Designing a nanobody against a Bacteroidota endonuclease

The target was an endonuclease from Bacteroidota, or possibly one domain of it. The binding site spanned helices, a strand and nearby loops, mixing hydrophobic surfaces with charged side chains.

Target sequence: MQFKEGYHTYYIYIITNKAKTVLYTGVTNNLKIRLQQHQDNIEFNNPTFASRYQVHYLLYYEKFTWIQEAIVREKEIKGWRREKKLDLIKIINPDLNFLNDLFQ

Starting nanobody (VHH) sequence: QVQLQESGGGLVQPGGSLRLSCAASGFTFSFFLMYWVRQAPEKGLEWVSTINTDGSSTYYKDSVKGRFTVSRDNAKNTLYLQMNSLKPEDAAQYYCATSSLDIYTLKRYRGQGTQVTVSS

Structure prediction before any mutation:
């Protein structure tokens, strides 16, 4: 049975640089806008962690109905070693494809 | 294919206890947060509890803190909710739920639910 969402949506996401050497975990209520913000910060040299390391390529995301779910998930994933983050990503994105086109 | 099946609901008196179970299959259970949510008649879905992947952190809606305990057994792909000191306001259809398990459809899954009824 598929869980049907209400009006509220939250995402956690994992983005990377082109070489896939840096992973960044974030949370947002609008992933399309947030990915555009990451790209804009790089293009306009706004100093953030993601912009300093050219991190904006989407590898993974999860959708939530309640903010508490997303906060708990983001906190847990941020505490993982790189290898465990990659293990999670590869469960559903084994080739580590950049997924940004899903949000254009 | 993802399947979640709740069980253990029933009728209890106020102050009584129930233990709900959720059998999971079709996904890598140990890599995902699990949730209990509930729905009373003519109400929206309400978050009840969350448990992290190894069970080391649990989170509860304020109104159930101290009365409900969420746990999981990753070897058995099973999620549990121990409900003590039940109140009439706890009566609802209880569902276990996942985060989204498919990056293309963004679908979340829940079972058919199990009914908890609290009446004197």
């Amino acid at each position: 049975m598929q869980f049907k969402e209400g009006y509220h949506t939250y995402y956690i996401y994992i983005i990377t640089n082109k070489a896939k050497t840096v992973l960044y975990t974030g949370v947002t209520n609008n992933l399309k806008i947030r990915l555009q913000q990451h790209q804009d910060n790089i293009e306009f040299n706004n100093p953030t962690f993601a912009s300093r390391y050219q991190v904006h390529y989407l590898l993974y995301y999860e959708k939530f109905t309640w903010i508490q779910e997303a906060i708990v998930r983001e906190k847990e994933i941020k505490g993982w070693r790189r290898e465990k983050k990659l293990d999670l990503i590869k469960i559903i994105n084994p080739d580590l494809n950049f997924l940004n086109d899903l949000f254009q | 294919q993802v399947q979640l099946q709740e069980s253990g609901g029933g009728l209890v008196q106020p102050g009584g206890s129930l233990r709900l179970s959720c059998a999971a299959s079709g996904f890598t259970f140990s890599f995902f947060l699990m949730y209990w949510v509930r729905q009373a008649p003519e109400k929206g879905l309400e978050w009840v509890s969350t448990i992290n992947t190894d069970g080391s952190s649990t989170y509860y809606k304020d109104s159930v803190k101290g009365r409900f305990t969420v746990s999981r057994d990753n070897a058995k792909n099973t999620l549990y909710l121990q409900m003590n000191s039940l109140k009439p306001e706890d009566a609802a259809q209880y569902y276990c739920a996942t985060s989204s398990l498919d990056i293309y459809t963004l679908k979340r899954y829940r079972g058919q639910g199990t009914q908890v009824t609290v009446s004197s």

All structures and binding outcomes here were predicted computationally, and none was measured in an experiment. Residues are numbered sequentially along each chain, not by an antibody scheme, and belong to the nanobody unless marked as the target's.

In the starting model, the first binding loop, CDR1, placed F31 and F32 against target L88. CDR2 hydrogen-bonded to target E76, CDR3 lay along the strand carrying target Y61 and K63, and framework residues V37, L45 and W47 gathered around target W66. Each step modified the current lead, meaning the best design so far.

Step 1 combined F31W, I103N and K107Y, and predicted binding was much weaker. F31 had rested on target D87, L88 and I91, I103 on target Y61, I92 and L99, and K107 on target Q2. The variant could not be placed reliably, so its contacts were unknown. Enlarging one hydrophobic anchor while making another polar may have disrupted both patches.

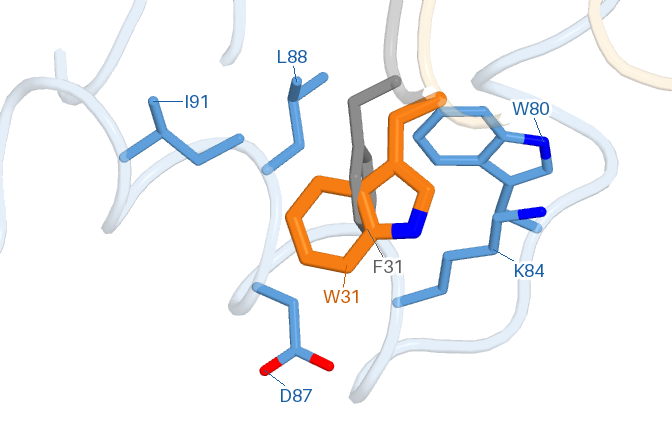
F31W is shown beside target W80, K84, D87, L88 and I91, with the old side chain gray, the new one orange and target residues blue. Throughout, dashed lines are the polar contacts of just the one model drawn; only those that persist from model to model count as bonds in the text.

Step 2, Y59W with Y109F, was expected to give a weaker binder. Y59 had leaned on target V72, while Y109 only grazed the target's N-terminus. No dependable complex emerged to explain the loss, though tryptophan may have been too bulky.

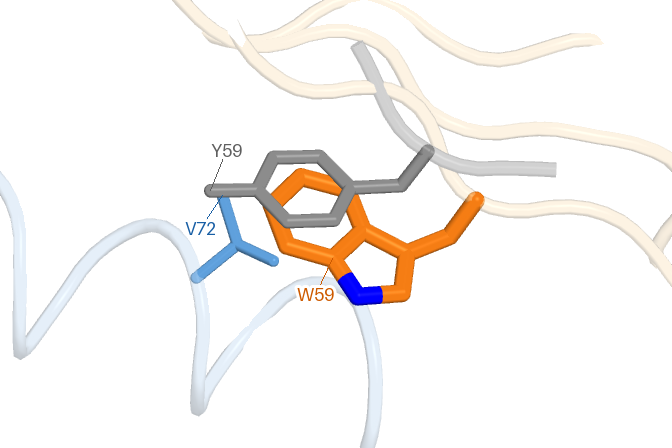
Y59W is shown beside target V72.

Step 3 paired F32D with I103L and made predicted binding much weaker. F32 had touched target E62 and L88, so aspartate would put a negative charge near both an acid and a hydrophobic side chain. Leucine kept position 103 hydrophobic but changed its branching. With the binding geometry uncertain, either could have contributed.

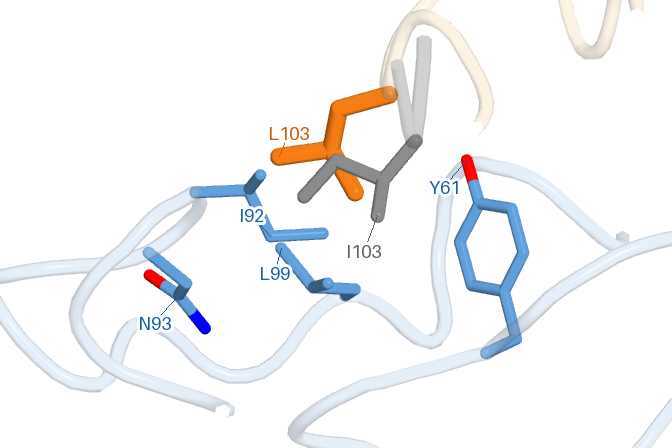
I103L is shown with target Y61, I92, N93 and L99.

In step 4, L33F alone weakened predicted binding. Leucine had fitted against target V72 and R73, whereas the variant had no trustworthy placement. A rigid aromatic ring probably fitted poorly against this helix.

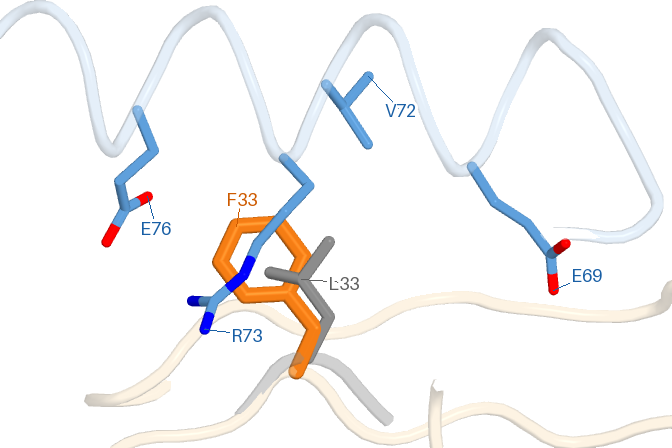
L33F is shown with target E69, V72, R73 and E76.

With F32Q and S100T in step 5, predicted binding was far weaker. Glutamine removed the ring that had met target L88, and threonine added a methyl group to a residue that had hydrogen-bonded to the backbone of target K63. Lost packing or crowding were plausible causes, but the complex was too uncertain to tell.

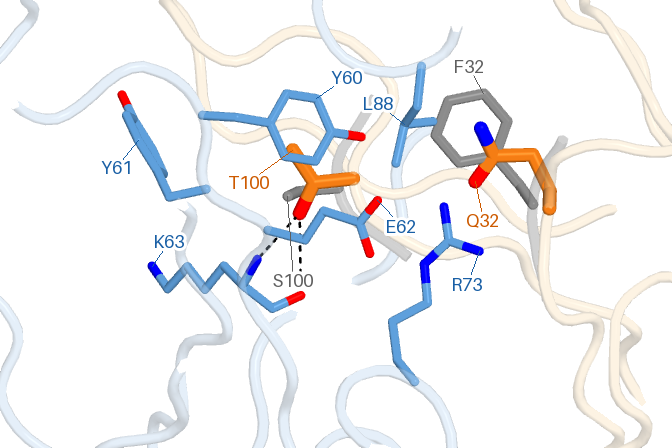
F32Q and S100T are shown near target E62, K63 and L88.

Step 6 introduced L33Q, and predicted binding was stronger. Leucine had contacted target V72 and R73. Glutamine stayed against target R73 and added a hydrogen bond to the backbone of target E69, although F32 lost contact with target E62. A flexible side chain ending in an amide apparently suited this spot, reaching a polar partner that leucine could not use. This design became the current lead.

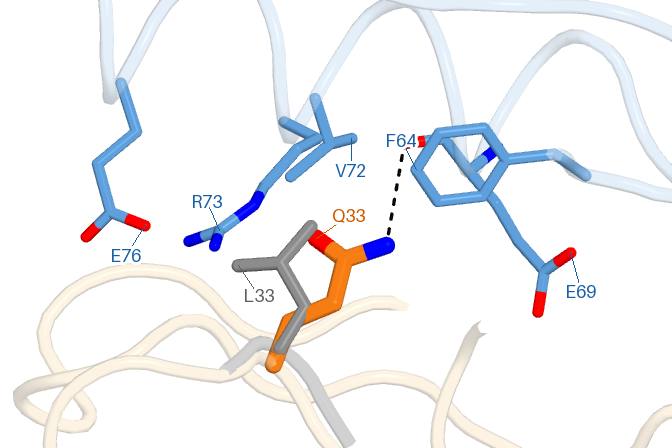
L33Q is shown with target F64, E69, V72, R73 and E76.

Step 7 tried Q33Y, which was expected to make a much weaker binder. It removed the amide that had bonded to target E69, and no reliable arrangement was found. Together with step 4, this suggested that position 33 had little room for a ring, even one bearing a hydroxyl.

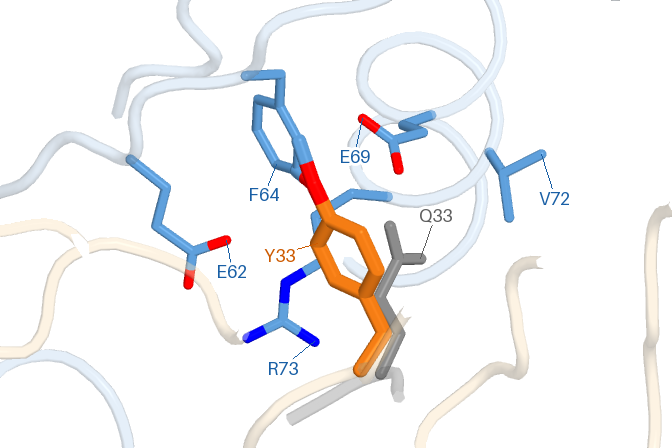
Q33Y is shown with target E62, F64, E69, V72 and R73.

After T53K and Y59I in step 8, predicted binding was much weaker. T53 had held target E76 through backbone and side-chain hydrogen bonds, and Y59 had covered target V72. Lysine might seem a natural partner for glutamate, but it probably could not reproduce threonine's short-range geometry. The new contacts remained unresolved.

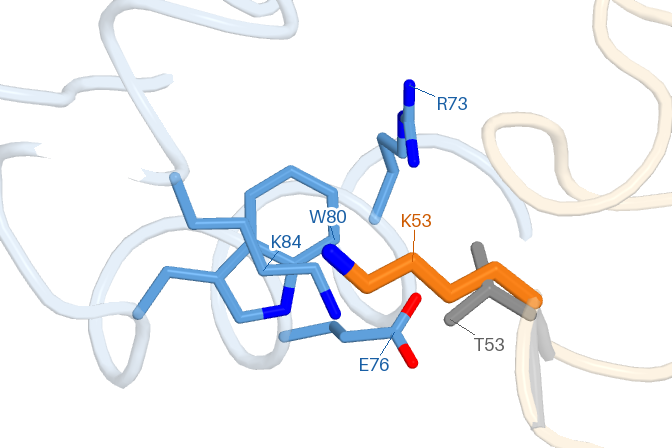
T53K, overlaid on the earlier design's pose, is shown with target R73, E76, W80 and K84.

Step 9 brought T50R, D102W and L106Y, giving much weaker predicted binding. T50 and D102 had only brushed target E69 and I92, respectively, while L106 lay on target Y61 and K63. All three side chains grew, so crowding was possible, but there was no credible complex to confirm it.

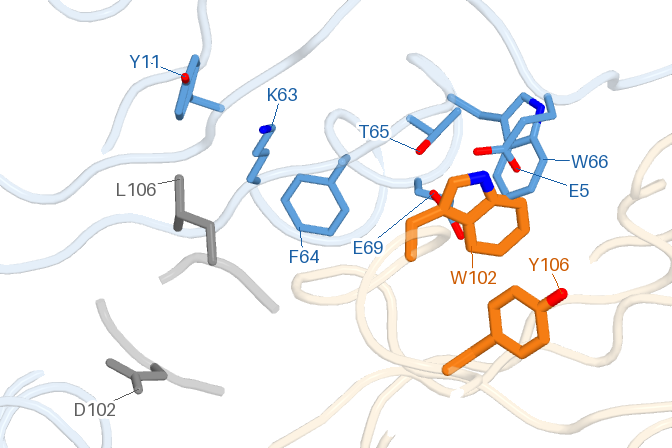
L106Y and D102W, overlaid on the earlier design's pose, are shown with target Y11, K63, F64 and W66.

The step 10 variant, F31L with Q33L, was expected to be a far weaker binder. F31 had spread across target W80, K84, D87, L88 and I91, and Q33 had bonded to target E69. The variant's position was uncertain, but shrinking that anchor while undoing step 6 plausibly cost contacts at both sites.

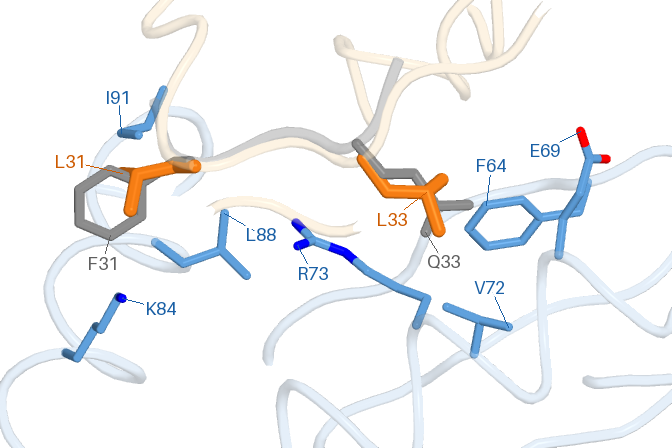
F31L and Q33L are shown with target E69, R73, K84, L88 and I91.

Step 11 made T53V and S99G, and predicted binding was weaker. Valine, shaped like threonine but lacking its hydroxyl, touched target E76 and W80 without either former hydrogen bond. Glycine gave up serine's bond to target E62 and contact with target F64, and neighboring S100 traded its bond to target K63 for packing. The added packing apparently did not repay the lost hydrogen bonds.

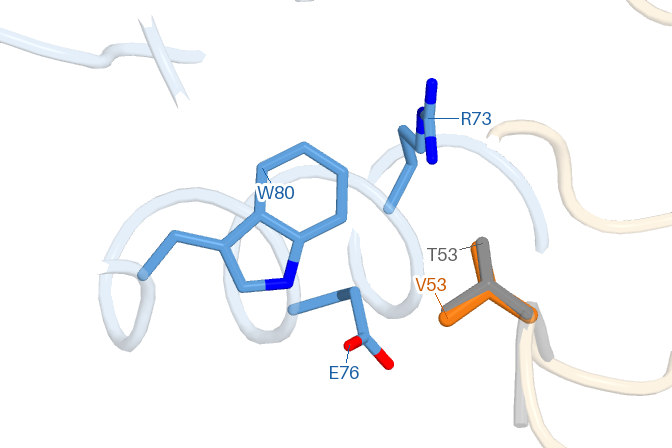
T53V is shown with target R73, E76 and W80.

F32H, S100Y and L106F, in step 12, left predicted binding much weaker. Histidine offered target L88 a more polar ring, tyrosine replaced a small hydrogen-bond partner of target K63, and phenylalanine added bulk near target Y61. Without a reliable structure, their effects could not be told apart.

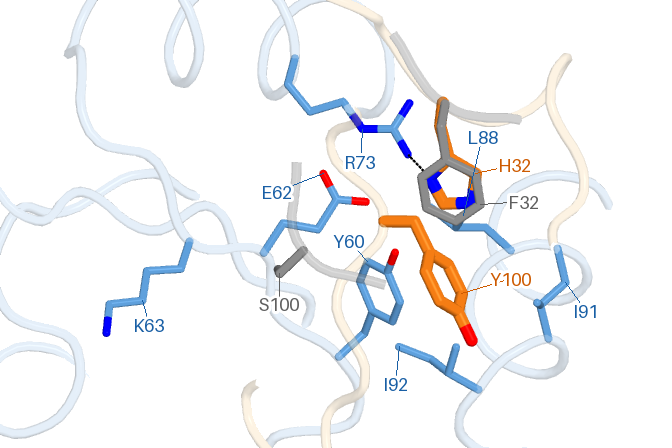
F32H and S100Y are shown with target E62, K63, L88, I91 and I92.

Step 13 combined F32Y, S100D and I103G, and a much weaker binder was expected. F32 had met target L88, S100 had bonded to target K63, and I103 had nestled among target Y61, I92, N93 and L99. Glycine would leave that largely hydrophobic patch unfilled, one possible reason the variant found no convincing fit.

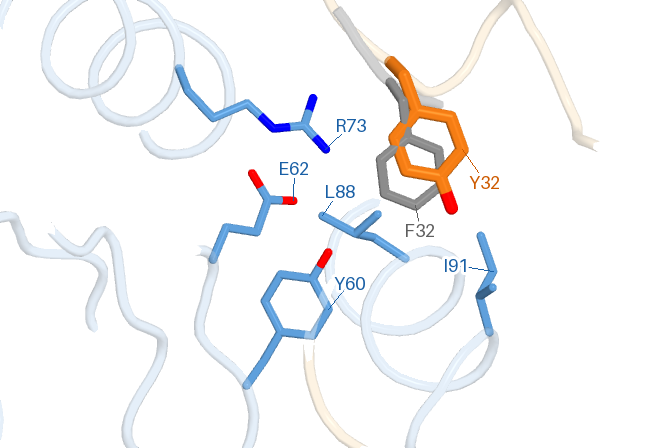
F32Y is shown with target Y60, E62, R73, L88 and I91.

Step 14 paired Y35R with R108M, and the result was expected to be a stronger binder. Y35 had simply rested against target E69; arginine kept that contact and added a salt bridge. T50 also gained a hydrogen bond to the same glutamate. At position 108, a hydrogen bond to target T65 gave way to methionine packing. Better pairing with target E69 was the likelier explanation, although neither substitution was tested alone. Both were carried into the current lead.

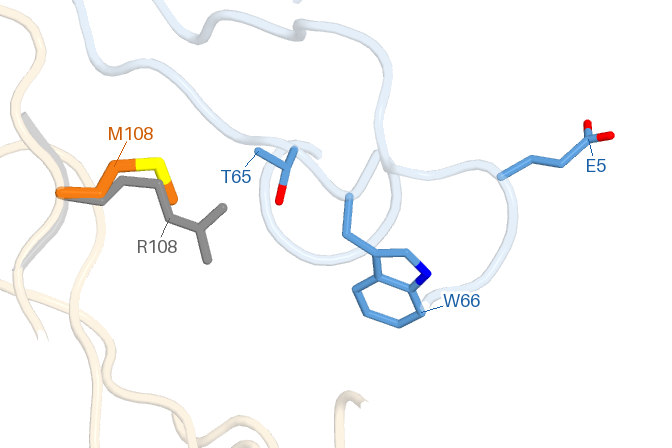
R108M is shown with target E5, T65 and W66.

In step 15, F31I, R35Y and N52L made predicted binding far weaker. They removed the ring beside target L88, the charge paired with target E69 and the amide bonded to target E76. Any of these losses could have mattered, and the new interface could not be modeled with confidence.

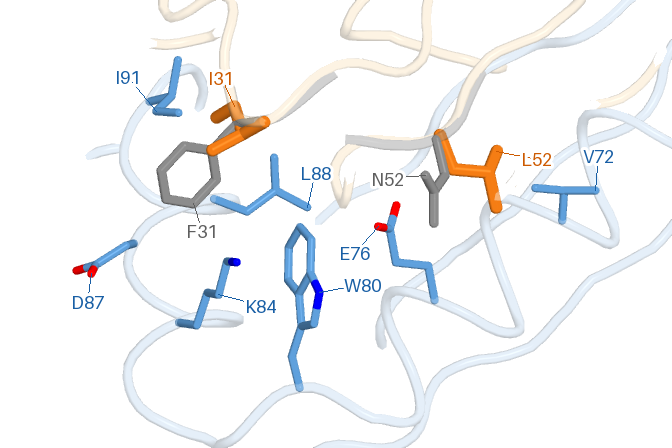
F31I and N52L, overlaid on the earlier design's pose, are shown with target V72, E76, W80, L88 and I91.

Step 16 tested T53F alone, and predicted binding was much weaker. Like valine, phenylalanine lay against target E76 and W80 but made neither of threonine's hydrogen bonds. Q33 also lost its packing against target R73, and N52 against target E76. Although D54 no longer sat near the like-charged target E76, that relief seemed to matter less than keeping a small hydrogen-bonding residue at 53.

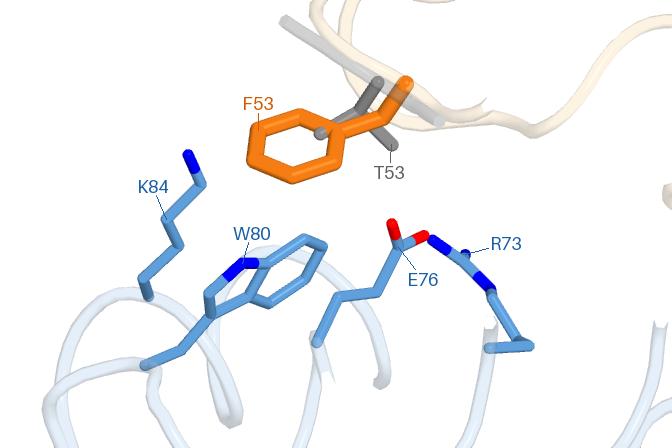
T53F is shown with target R73, E76, W80 and K84.

Step 17, F31L with S99G, was expected to yield a weaker binder. Leucine retained phenylalanine's partners, including the backbone hydrogen bond to target R73. Glycine, however, lost contact with target F64, and T28 came away from target I91. A new bond from Q33 to the backbone of target R73 apparently did not compensate.

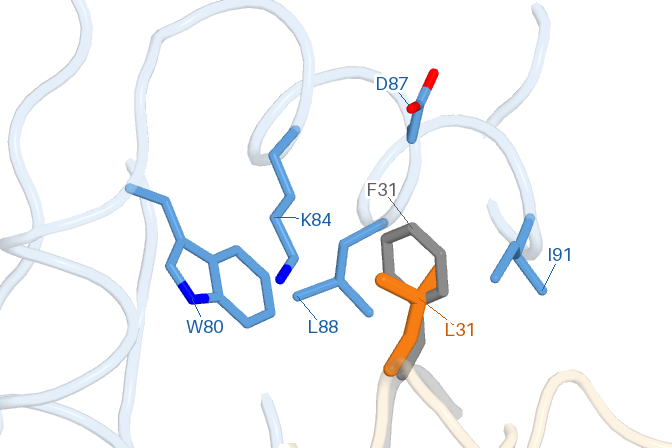
F31L is shown with target W80, K84, D87, L88 and I91.

With S99R, L101E and L106I in step 18, predicted binding was much weaker. R99 bonded to the backbone of target K63 where serine had touched target F64. Position 101 went from grazing target I92 to pressing a glutamate against target I91, and I106 kept target K63 but lost target Y61. The nanobody shifted, perhaps to accommodate the long arginine or a charge beside a hydrophobic surface.

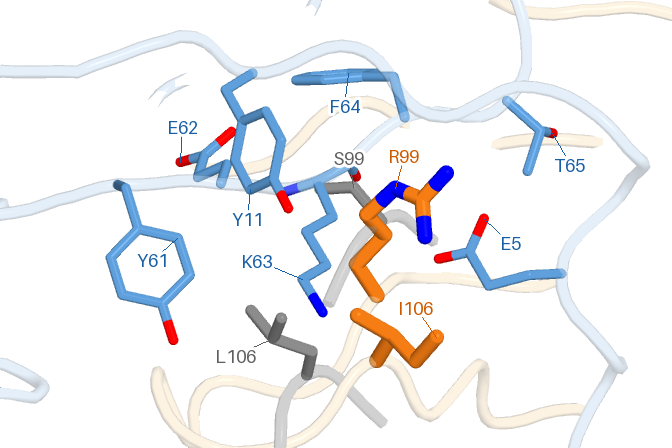
S99R and L106I are shown with target Y61, E62, K63 and F64.

Step 19 combined N52M, S100H and L106K, and predicted binding was much stronger. Methionine exchanged a hydrogen bond to target E76 for broader packing across target V72, R73 and E76. Histidine reached target I92, where serine had by then only skimmed target E62 and K63. Position 106 moved from packing against target Y61 and K63 to target L102 and F103, bonding through its backbone to target K63 and through its side chain to the backbone of target L102. Lysine's hydrocarbon stem and polar tip probably suited this double role. Q33 also gained a bond to the side chain of target E69. No single substitution could be credited, and all three were kept.

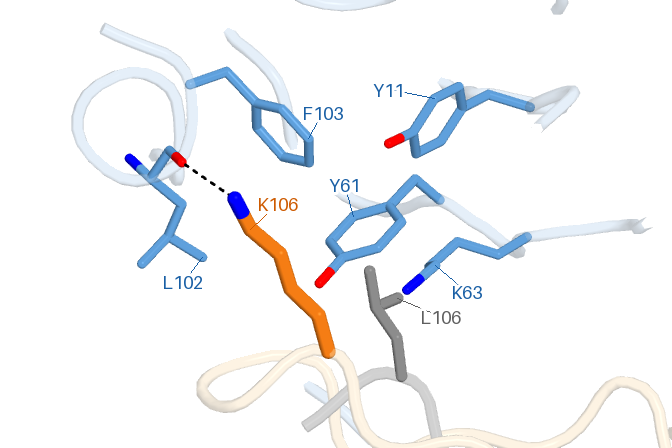
L106K is shown with target Y11, Y61, K63, L102 and F103.

That design was the best overall. It carried L33Q, Y35R, N52M, S100H, L106K and R108M, had a confidently modeled interface, and was expected to be a much stronger binder than the starting nanobody.

Final sequence: QVQLQESGGGLVQPGGSLRLSCAASGFTFSFFQMRWVRQAPEKGLEWVSTIMTDGSSTYYKDSVKGRFTVSRDNAKNTLYLQMNSLKPEDAAQYYCATSHLDIYTKKMYRGQGTQVTVSS

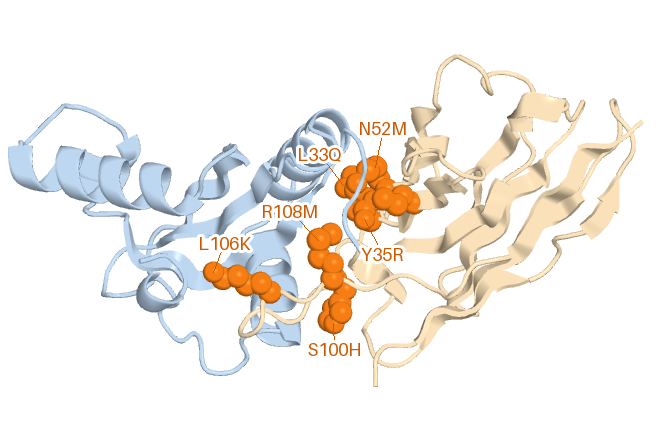
The final complex is shown with the target pale blue, the nanobody pale orange and side chains that differ from the start as orange spheres.

Taken together, the predictions favored polar partners for the target's helical glutamates: Q33, R35 and T50 around target E69, and a small, hydrogen-bonding T53 at target E76. They also favored hydrophobic cover, with F31 and F32 on target L88 and I91, I103 among target Y61, I92 and L99, and the unchanged framework around target W66. Serine remained at 99, while methionines at 52 and 108, histidine at 100 and lysine at 106 were favored as parts of combinations. The clearest things to avoid, each tested alone, were aromatic rings at 33 and phenylalanine at 53. Replacing F31, F32, Y59, S99 or I103 always accompanied weaker predicted binding too, though that evidence came only from combined substitutions.